The target is a single-stranded DNA-binding protein from Adonisia turfae, possibly just one domain of it, and the binder is a 121-residue nanobody.

Target sequence: MMNQPNKRTHLIATNNTVILIGNLGDDPKTYVKNGNIFVRLSLATTDSYKDAETGAWMKRKPIWHTVFINSKSVQEYALRFKKGDRIKVTASMSYRRSTISAKGYAQTFTEAVITASRIEDASIPKAQNDAQDIA

Starting nanobody: QVQLQESGGGLVQAGGSLRLSCAASGRTSRIFPMGWFRQAPGTEREFVAAILRRNGNTYYADSVKGRFTISIDKAKNTVYLQMNSLKPEDTAVYYCAADVITDDPPGKRYWGQGTQVTVSS

Predicted complex (target, then binder):
């Protein structure tokens, strides 16, 4: 594939897509591993529901997601955002096994990994009257 | 395409200082990080320092923290590595690197030709 582009008529379609829309809990964090820069996001998604008895809209406790960004173009764009900003993340799921060794014991666990392929600004537009008025 | 040209290497006594420069030319608007690596004979190339062009954030290998400072002049597309308190262990060929954002991930890293830094006892 990298040396010659192939026609895609022989590929079986697959999909591994997660979409998250929410607010950043902190500025994007950067770290370096083996001379490469990686970015990690903390993103809160907050579900709403309509109370069957009162009709009022209610919010559930936020769900916190850790989102990793490996693509340099997505990293560069993500660094524009700050704590509290609302973004849309298009990502894929994978799983990694981790082993912790302590006191002669090894314990293995599986972690879900969310890796972004796309970040979009999802801020809610303000009414244009705010830009015009003197209060 | 991006071209990188290093300068500023040389011979210096232990405890001394050098300043390396790396000028980027070509399609530089797509450069995301720039940085420095080094390689001593018989070793793998190792990371030294990096700077993000967008926000100026810097990153250092543990072996150089507190002694080396990376900086950037965005107008000249030039990255500098100020190396203070040099030790014989810092002797290596120093390479400038720039990562260029492409339409086809993971992007491409461009390298300079390298500049020799030699620190004598």

The site on the target combines a helical stretch (Lys72, Ser73, Gln75, Glu76, Leu79, Arg80), strand residues (Thr30, Tyr31, Val32, Asn36, Ile37) and loop residues (Gly35, Asn70, Ser71). Numbering runs sequentially along each chain, not by an antibody scheme.

Every structure and outcome here is computed, and none comes from an experiment. Each variant alters the nanobody and is compared with the incumbent, the best design up to that point.

## Variant 1: positions 99 and 101

Glutamate in place of Asp99, with leucine in place of Ile101, is predicted to weaken binding. In the starting design, these CDR3 residues meet the target's helix: Asp99 forms a salt bridge with Lys72, while Ile101 rests against Lys72, Ser73 and Glu76. The variant has no reliable docked arrangement, and neither substitution can be blamed alone.

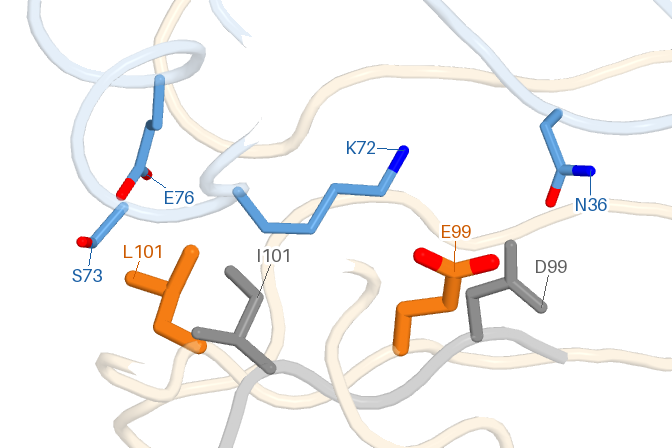
Glutamate for Asp99 and leucine for Ile101 near target Asn36, Lys72, Ser73 and Glu76, with old side chains gray, new ones orange and target residues blue. In every panel, a dashed line is a polar contact in that particular model; the discussion ignores those that don't recur across predictions.

## Variant 2: position 99

Serine in place of Asp99 is also predicted to weaken binding. Short and neutral, serine cannot form the salt bridge with target Lys72, which may contribute, though the complex is too uncertain to show new contacts. The starting design stays.

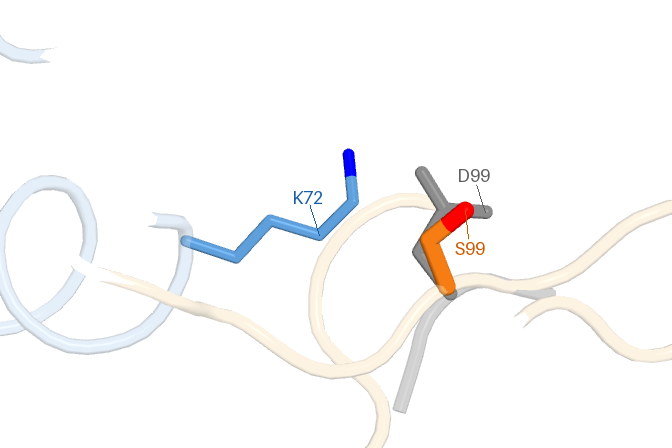
Serine for Asp99, laid onto the earlier pose beside target Lys72.

## Variant 3: position 106

Asparagine in place of Pro106 is predicted to strengthen binding. Both residues only graze target Lys72, but the neighbouring Pro105 gains a backbone-to-backbone hydrogen bond with that lysine. Removing a rigid proline plausibly lets CDR3 settle against the target. This variant becomes the incumbent.

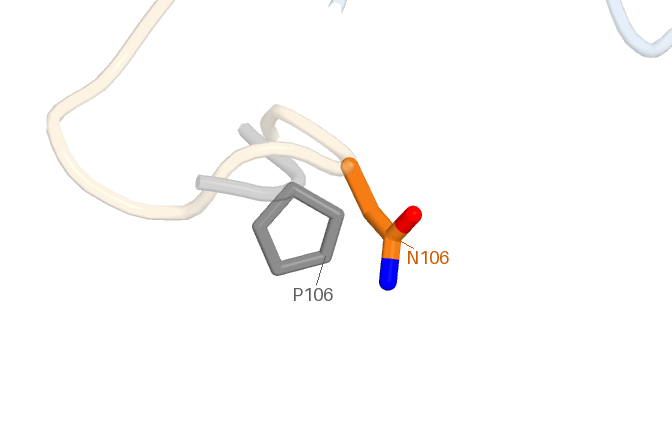
Asparagine for Pro106, with no target residue near enough to draw.

## Variant 4: position 32

With isoleucine in place of Phe32 in CDR1, predicted binding weakens. The phenylalanine lies across target Ile37, Gln75, Glu76 and Leu79, whereas isoleucine reaches only Lys72. Other contacts reshuffle, with new hydrogen bonds to target Ser71 and Asn36, but these apparently cannot replace the ring's broad coverage.

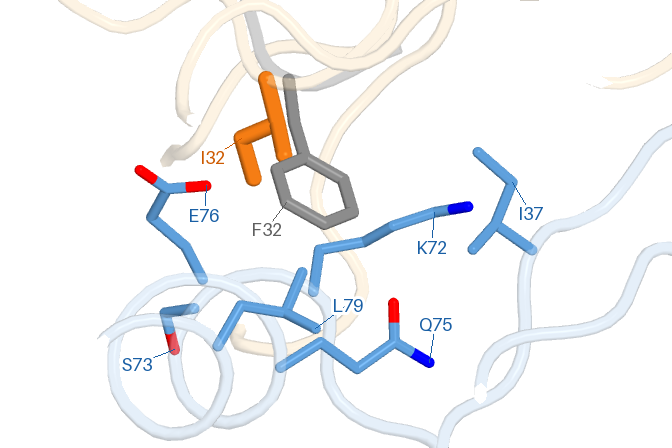
Isoleucine for Phe32 among target Ile37, Lys72, Gln75, Glu76 and Leu79.

## Variant 5: position 99

Asparagine in place of Asp99 is predicted to weaken binding sharply. It has nearly the shape of aspartate but lacks the charge that pairs with target Lys72. No dependable pose emerges, suggesting that shape alone is insufficient here.

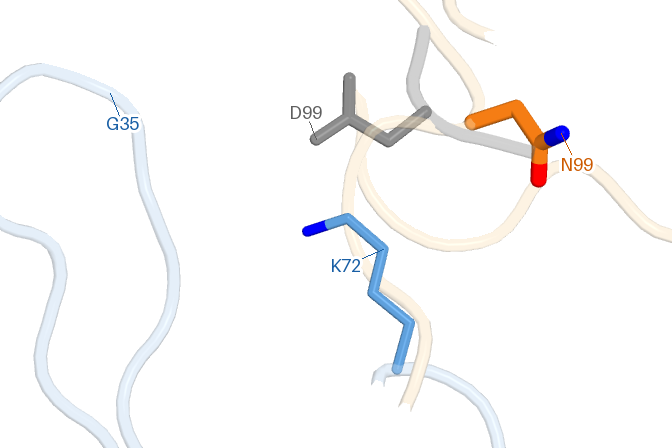
Asparagine for Asp99, laid onto the earlier pose near target Gly35 and Lys72.

## Variant 6: position 32

Leucine in place of Phe32 weakens predicted binding. It touches target Lys72 and Glu76 but gives up Ile37, Gln75 and Leu79, and the binder's Arg54 loses its hydrogen bond to the Glu76 backbone. As with isoleucine, a smaller hydrophobic side chain seems unable to span strand and helix.

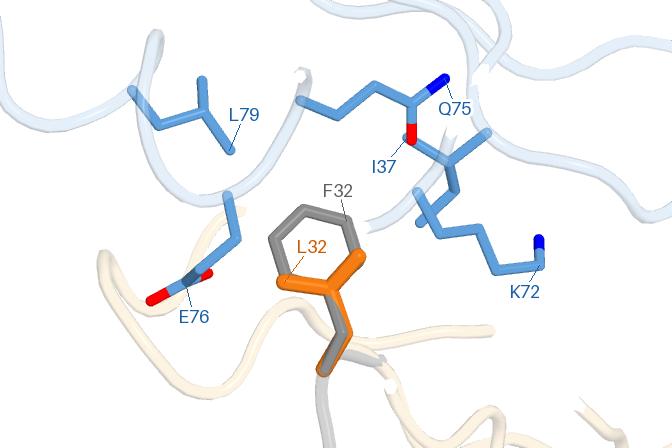
Leucine for Phe32 with target Ile37, Lys72, Gln75, Glu76 and Leu79.

## Variant 7: position 52

Proline in place of Leu52 brings a large predicted weakening of binding. The leucine, in CDR2, sits against target Ile37, while the variant cannot be placed with confidence. Proline restricts the backbone and removes an amide hydrogen, so it may distort the loop.

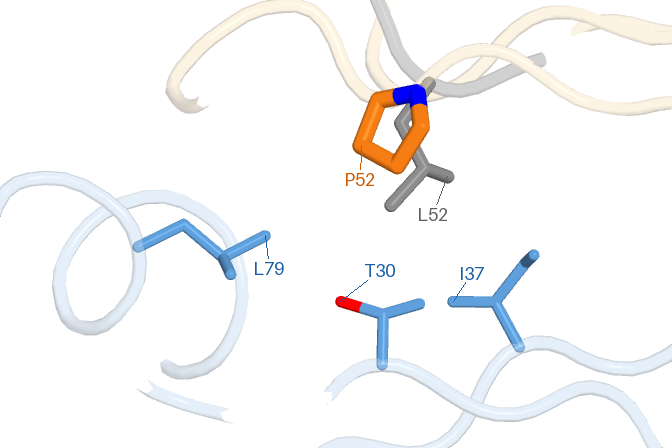
Proline for Leu52 near target Thr30, Ile37 and Leu79.

## Variant 8: position 99

Tryptophan in place of Asp99 is predicted to weaken binding greatly. A bulky neutral ring replaces the small acid paired with target Lys72. Crowding and lost charge are both plausible causes, but there is no trustworthy pose to distinguish them.

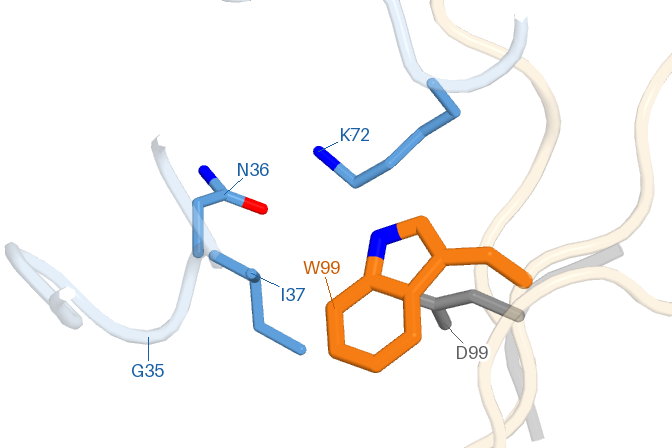
Tryptophan for Asp99 near target Gly35, Asn36, Ile37 and Lys72.

## Variant 9: position 109

With threonine in place of Arg109, binding is predicted to be far weaker. This CDR3 arginine hydrogen-bonds to the backbone of target Gly35, a reach that threonine probably cannot match. The variant finds no convincing fit, leaving the Asn106 design as the incumbent.

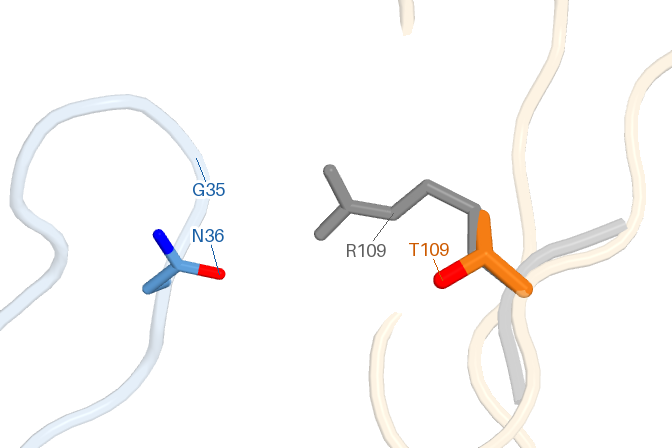
Threonine for Arg109, laid onto the earlier pose by target Gly35 and Asn36.

## Variant 10: position 59

Histidine in place of Tyr59 is predicted to strengthen binding. In the incumbent, this CDR2 tyrosine lies along target Thr30, Tyr31 and Val32. Histidine keeps that packing and adds a hydrogen bond to Thr30, so a compact polar ring seems to suit the strand.

Elsewhere, the binder's Arg109 gains a hydrogen bond to target Asn36, while Phe32 loses touch with target Ile37 and Arg54 with the target's Glu76 backbone. His59 joins Asn106 in the new incumbent.

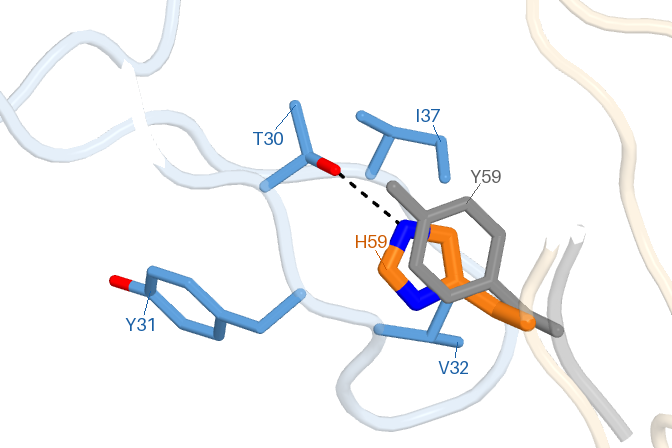
Histidine for Tyr59 alongside target Thr30, Tyr31, Val32 and Ile37.

## Variant 11: position 57

Arginine in place of Asn57 leaves predicted binding about the same. The asparagine, in CDR2, hydrogen-bonds to target Thr30, which arginine merely brushes. The binder's Arg54 regains its bond to the target's Glu76 backbone, perhaps offsetting the loss. The incumbent stands.

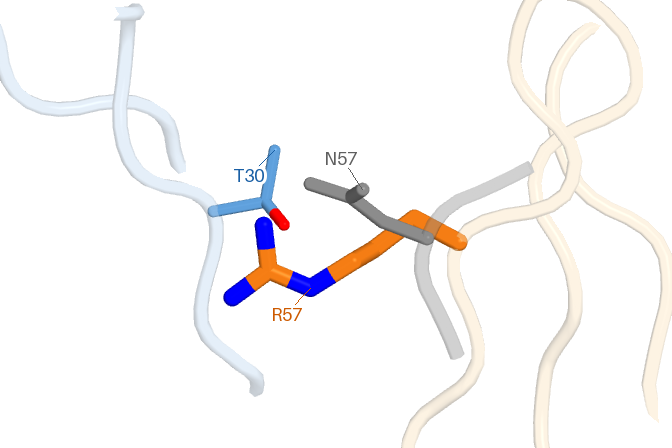
Arginine for Asn57 next to target Thr30.

## Variant 12: position 52

Aspartate in place of Leu52 makes little difference to predicted binding. Leucine contacts target Thr30 and Ile37, whereas aspartate meets Leu79. Binder neighbours fill in: Ala50 against Ile37, Asn57 against Thr30, and Asn55 with a hydrogen bond to the Leu79 backbone. This tolerance suggests that proline's trouble lay in the backbone. Leu52 is retained.

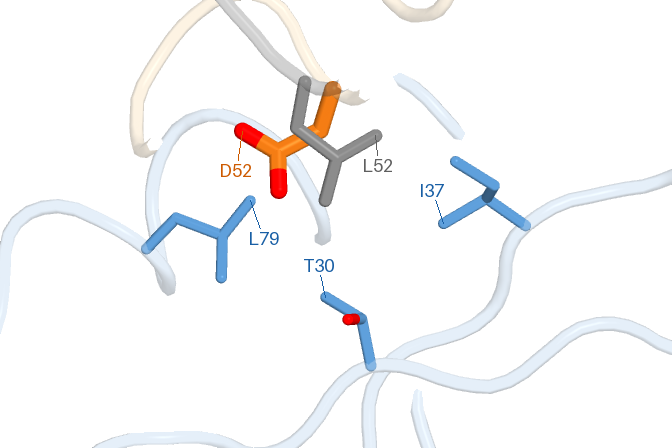
Aspartate for Leu52 near target Thr30, Ile37 and Leu79.

## Variant 13: position 99

Glutamine in place of Asp99 is predicted to weaken binding severely. It still touches target Lys72 but forms no salt bridge. The nanobody shifts, and its Pro105 comes away from target Ser71, hinting that aspartate helps position CDR3.

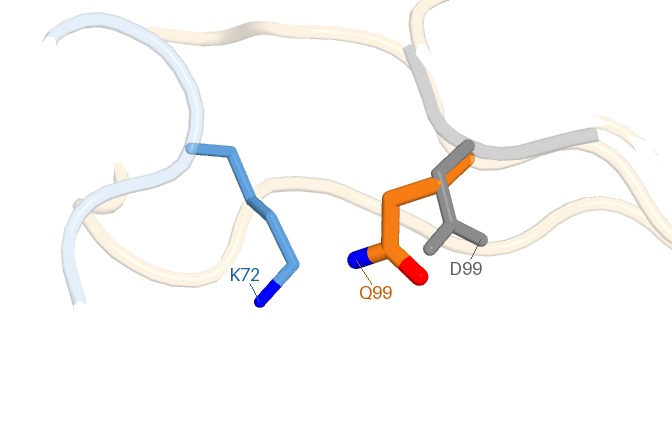
Glutamine for Asp99 beside target Lys72.

## Variant 14: position 54

Predicted binding hardly changes with isoleucine in place of Arg54. This CDR2 arginine forms a salt bridge with target Glu76 but also sits near the like charge of Arg80. Isoleucine keeps the packing on target Leu79 and Arg80 while removing both attraction and repulsion, which may roughly cancel. Arg54 stays.

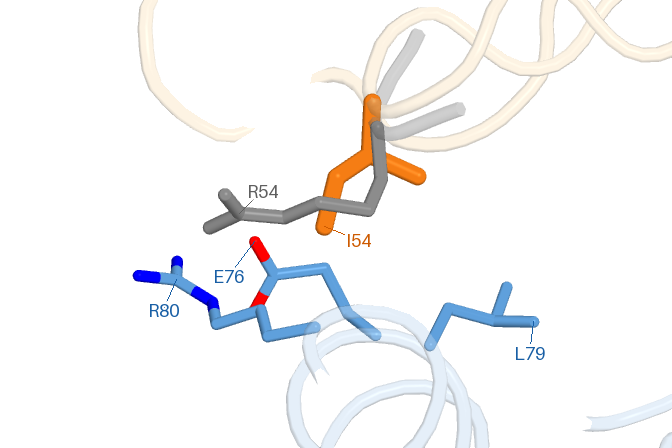
Isoleucine for Arg54 with target Glu76, Leu79 and Arg80.

## Variant 15: position 55

Threonine in place of Asn55 has essentially no predicted effect on binding. Both short CDR2 side chains only skim target Leu79. The binder's Arg54 recovers its hydrogen bond to the target's Glu76 backbone, but the incumbent holds.

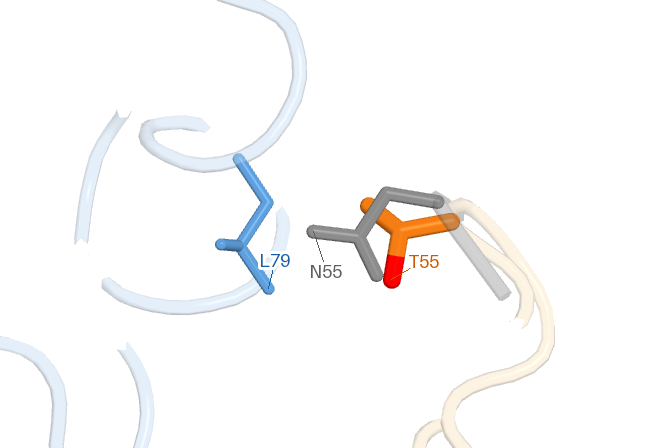
Threonine for Asn55 near target Leu79.

## Variant 16: position 50

With isoleucine in place of Ala50, predicted binding stays about level. The larger CDR2 side chain turns a glancing contact with target Ile37 into proper packing, but the binder's Arg109 loses its hydrogen bond to target Asn36. These effects may balance, and Ala50 is kept.

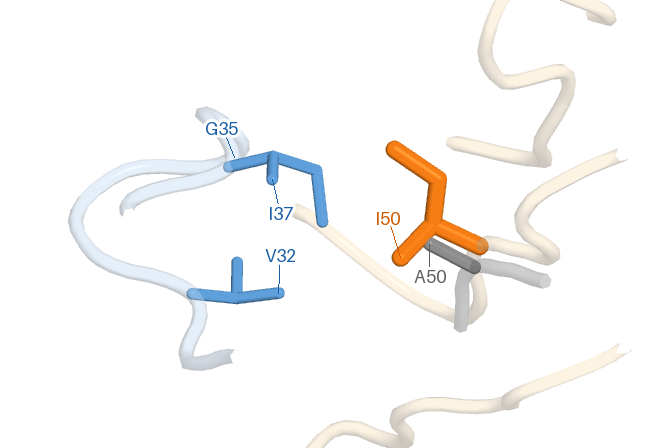
Isoleucine for Ala50 near target Val32, Gly35 and Ile37.

## Variant 17: position 57

Tyrosine in place of Asn57 leaves predicted binding largely unchanged. The hydrogen bond to target Thr30 gives way to faint contacts with Asp27, Pro28 and Thr30, and the binder's Arg54 again bonds to the target's Glu76 backbone. Extra bulk seems to buy little here, so the incumbent remains.

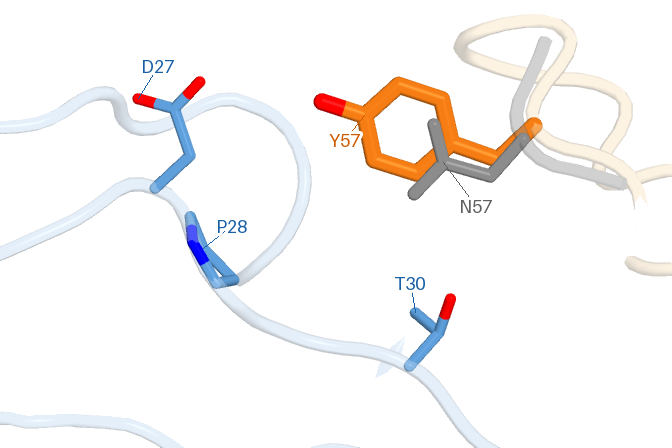
Tyrosine for Asn57 by target Asp27, Pro28 and Thr30.

## Variant 18: positions 33 and 55

Serine in place of Pro33, with glutamine in place of Asn55, is predicted to strengthen binding. Glutamine, longer than asparagine, packs against target Leu79 and hydrogen-bonds to Glu76. In CDR1, serine has less contact with target Ile37 than proline did, but the adjacent Phe32 now covers target Ile37 and Lys72.

The binder also loses Leu52's contact with target Thr30, Arg54's with target Leu79 and, notably, Asp99's salt bridge with target Lys72. Added reach and a freer CDR1 could both help, but neither substitution was tested alone. Both are carried forward.

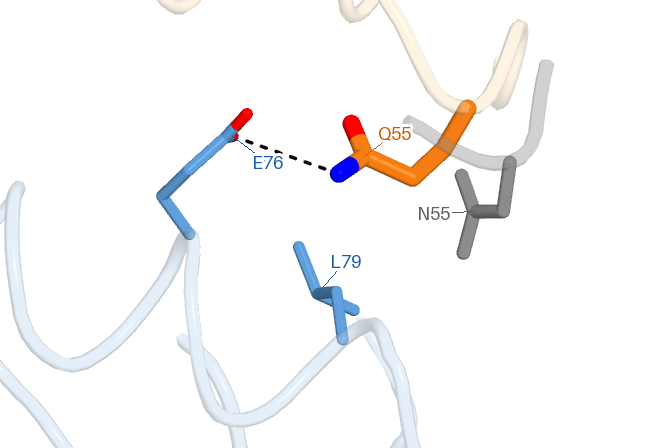
Glutamine for Asn55 with target Glu76 and Leu79.

## What this target wants

The best design overall carries Ser33, Gln55, His59 and Asn106. It is predicted to bind far more strongly than the starting nanobody, with a confidently modelled interface.

Final nanobody: QVQLQESGGGLVQAGGSLRLSCAASGRTSRIFSMGWFRQAPGTEREFVAAILRRQGNTHYADSVKGRFTISIDKAKNTVYLQMNSLKPEDTAVYYCAADVITDDPNGKRYWGQGTQVTVSS

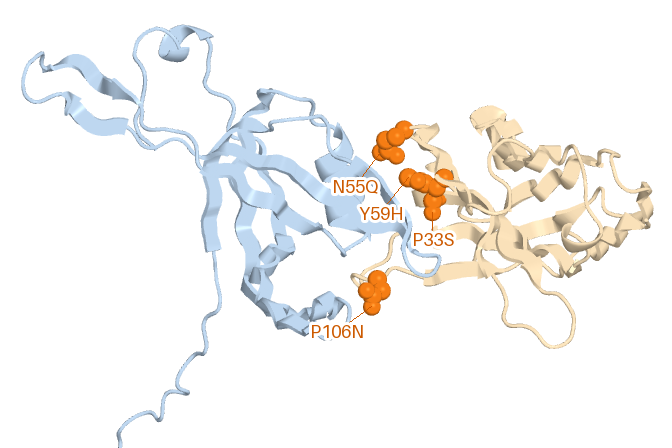
The final complex, with the target pale blue, the binder pale orange and side chains that differ from the start as orange spheres.

Against the target's helix, the predictions favor a broad aromatic ring at binder position 32, spanning from Leu79 to the strand's Ile37, and a far-reaching polar side chain such as Gln55, though its benefit is tied to Ser33. Along the strand, they favor a small hydrogen-bonding ring at 59. The binder's Phe37, Phe47 and Ile101 also pack against the target, but were never varied alone.

In CDR3, the predictions favor a long hydrogen-bond donor at 109, reaching target Gly35 and Asn36, and asparagine over proline at 106, with Pro105 meeting the target's Lys72 backbone. They also favor keeping Asp99, since every variant replacing it fared worse. Because the final design lacks its salt bridge, that pairing is probably not the whole explanation.

Binder positions 50, 52, 54 and 57 look more forgiving. The changes to avoid, by these predictions, are aliphatic replacements for Phe32, proline at 52, a short side chain at 109 and the loss of Asp99.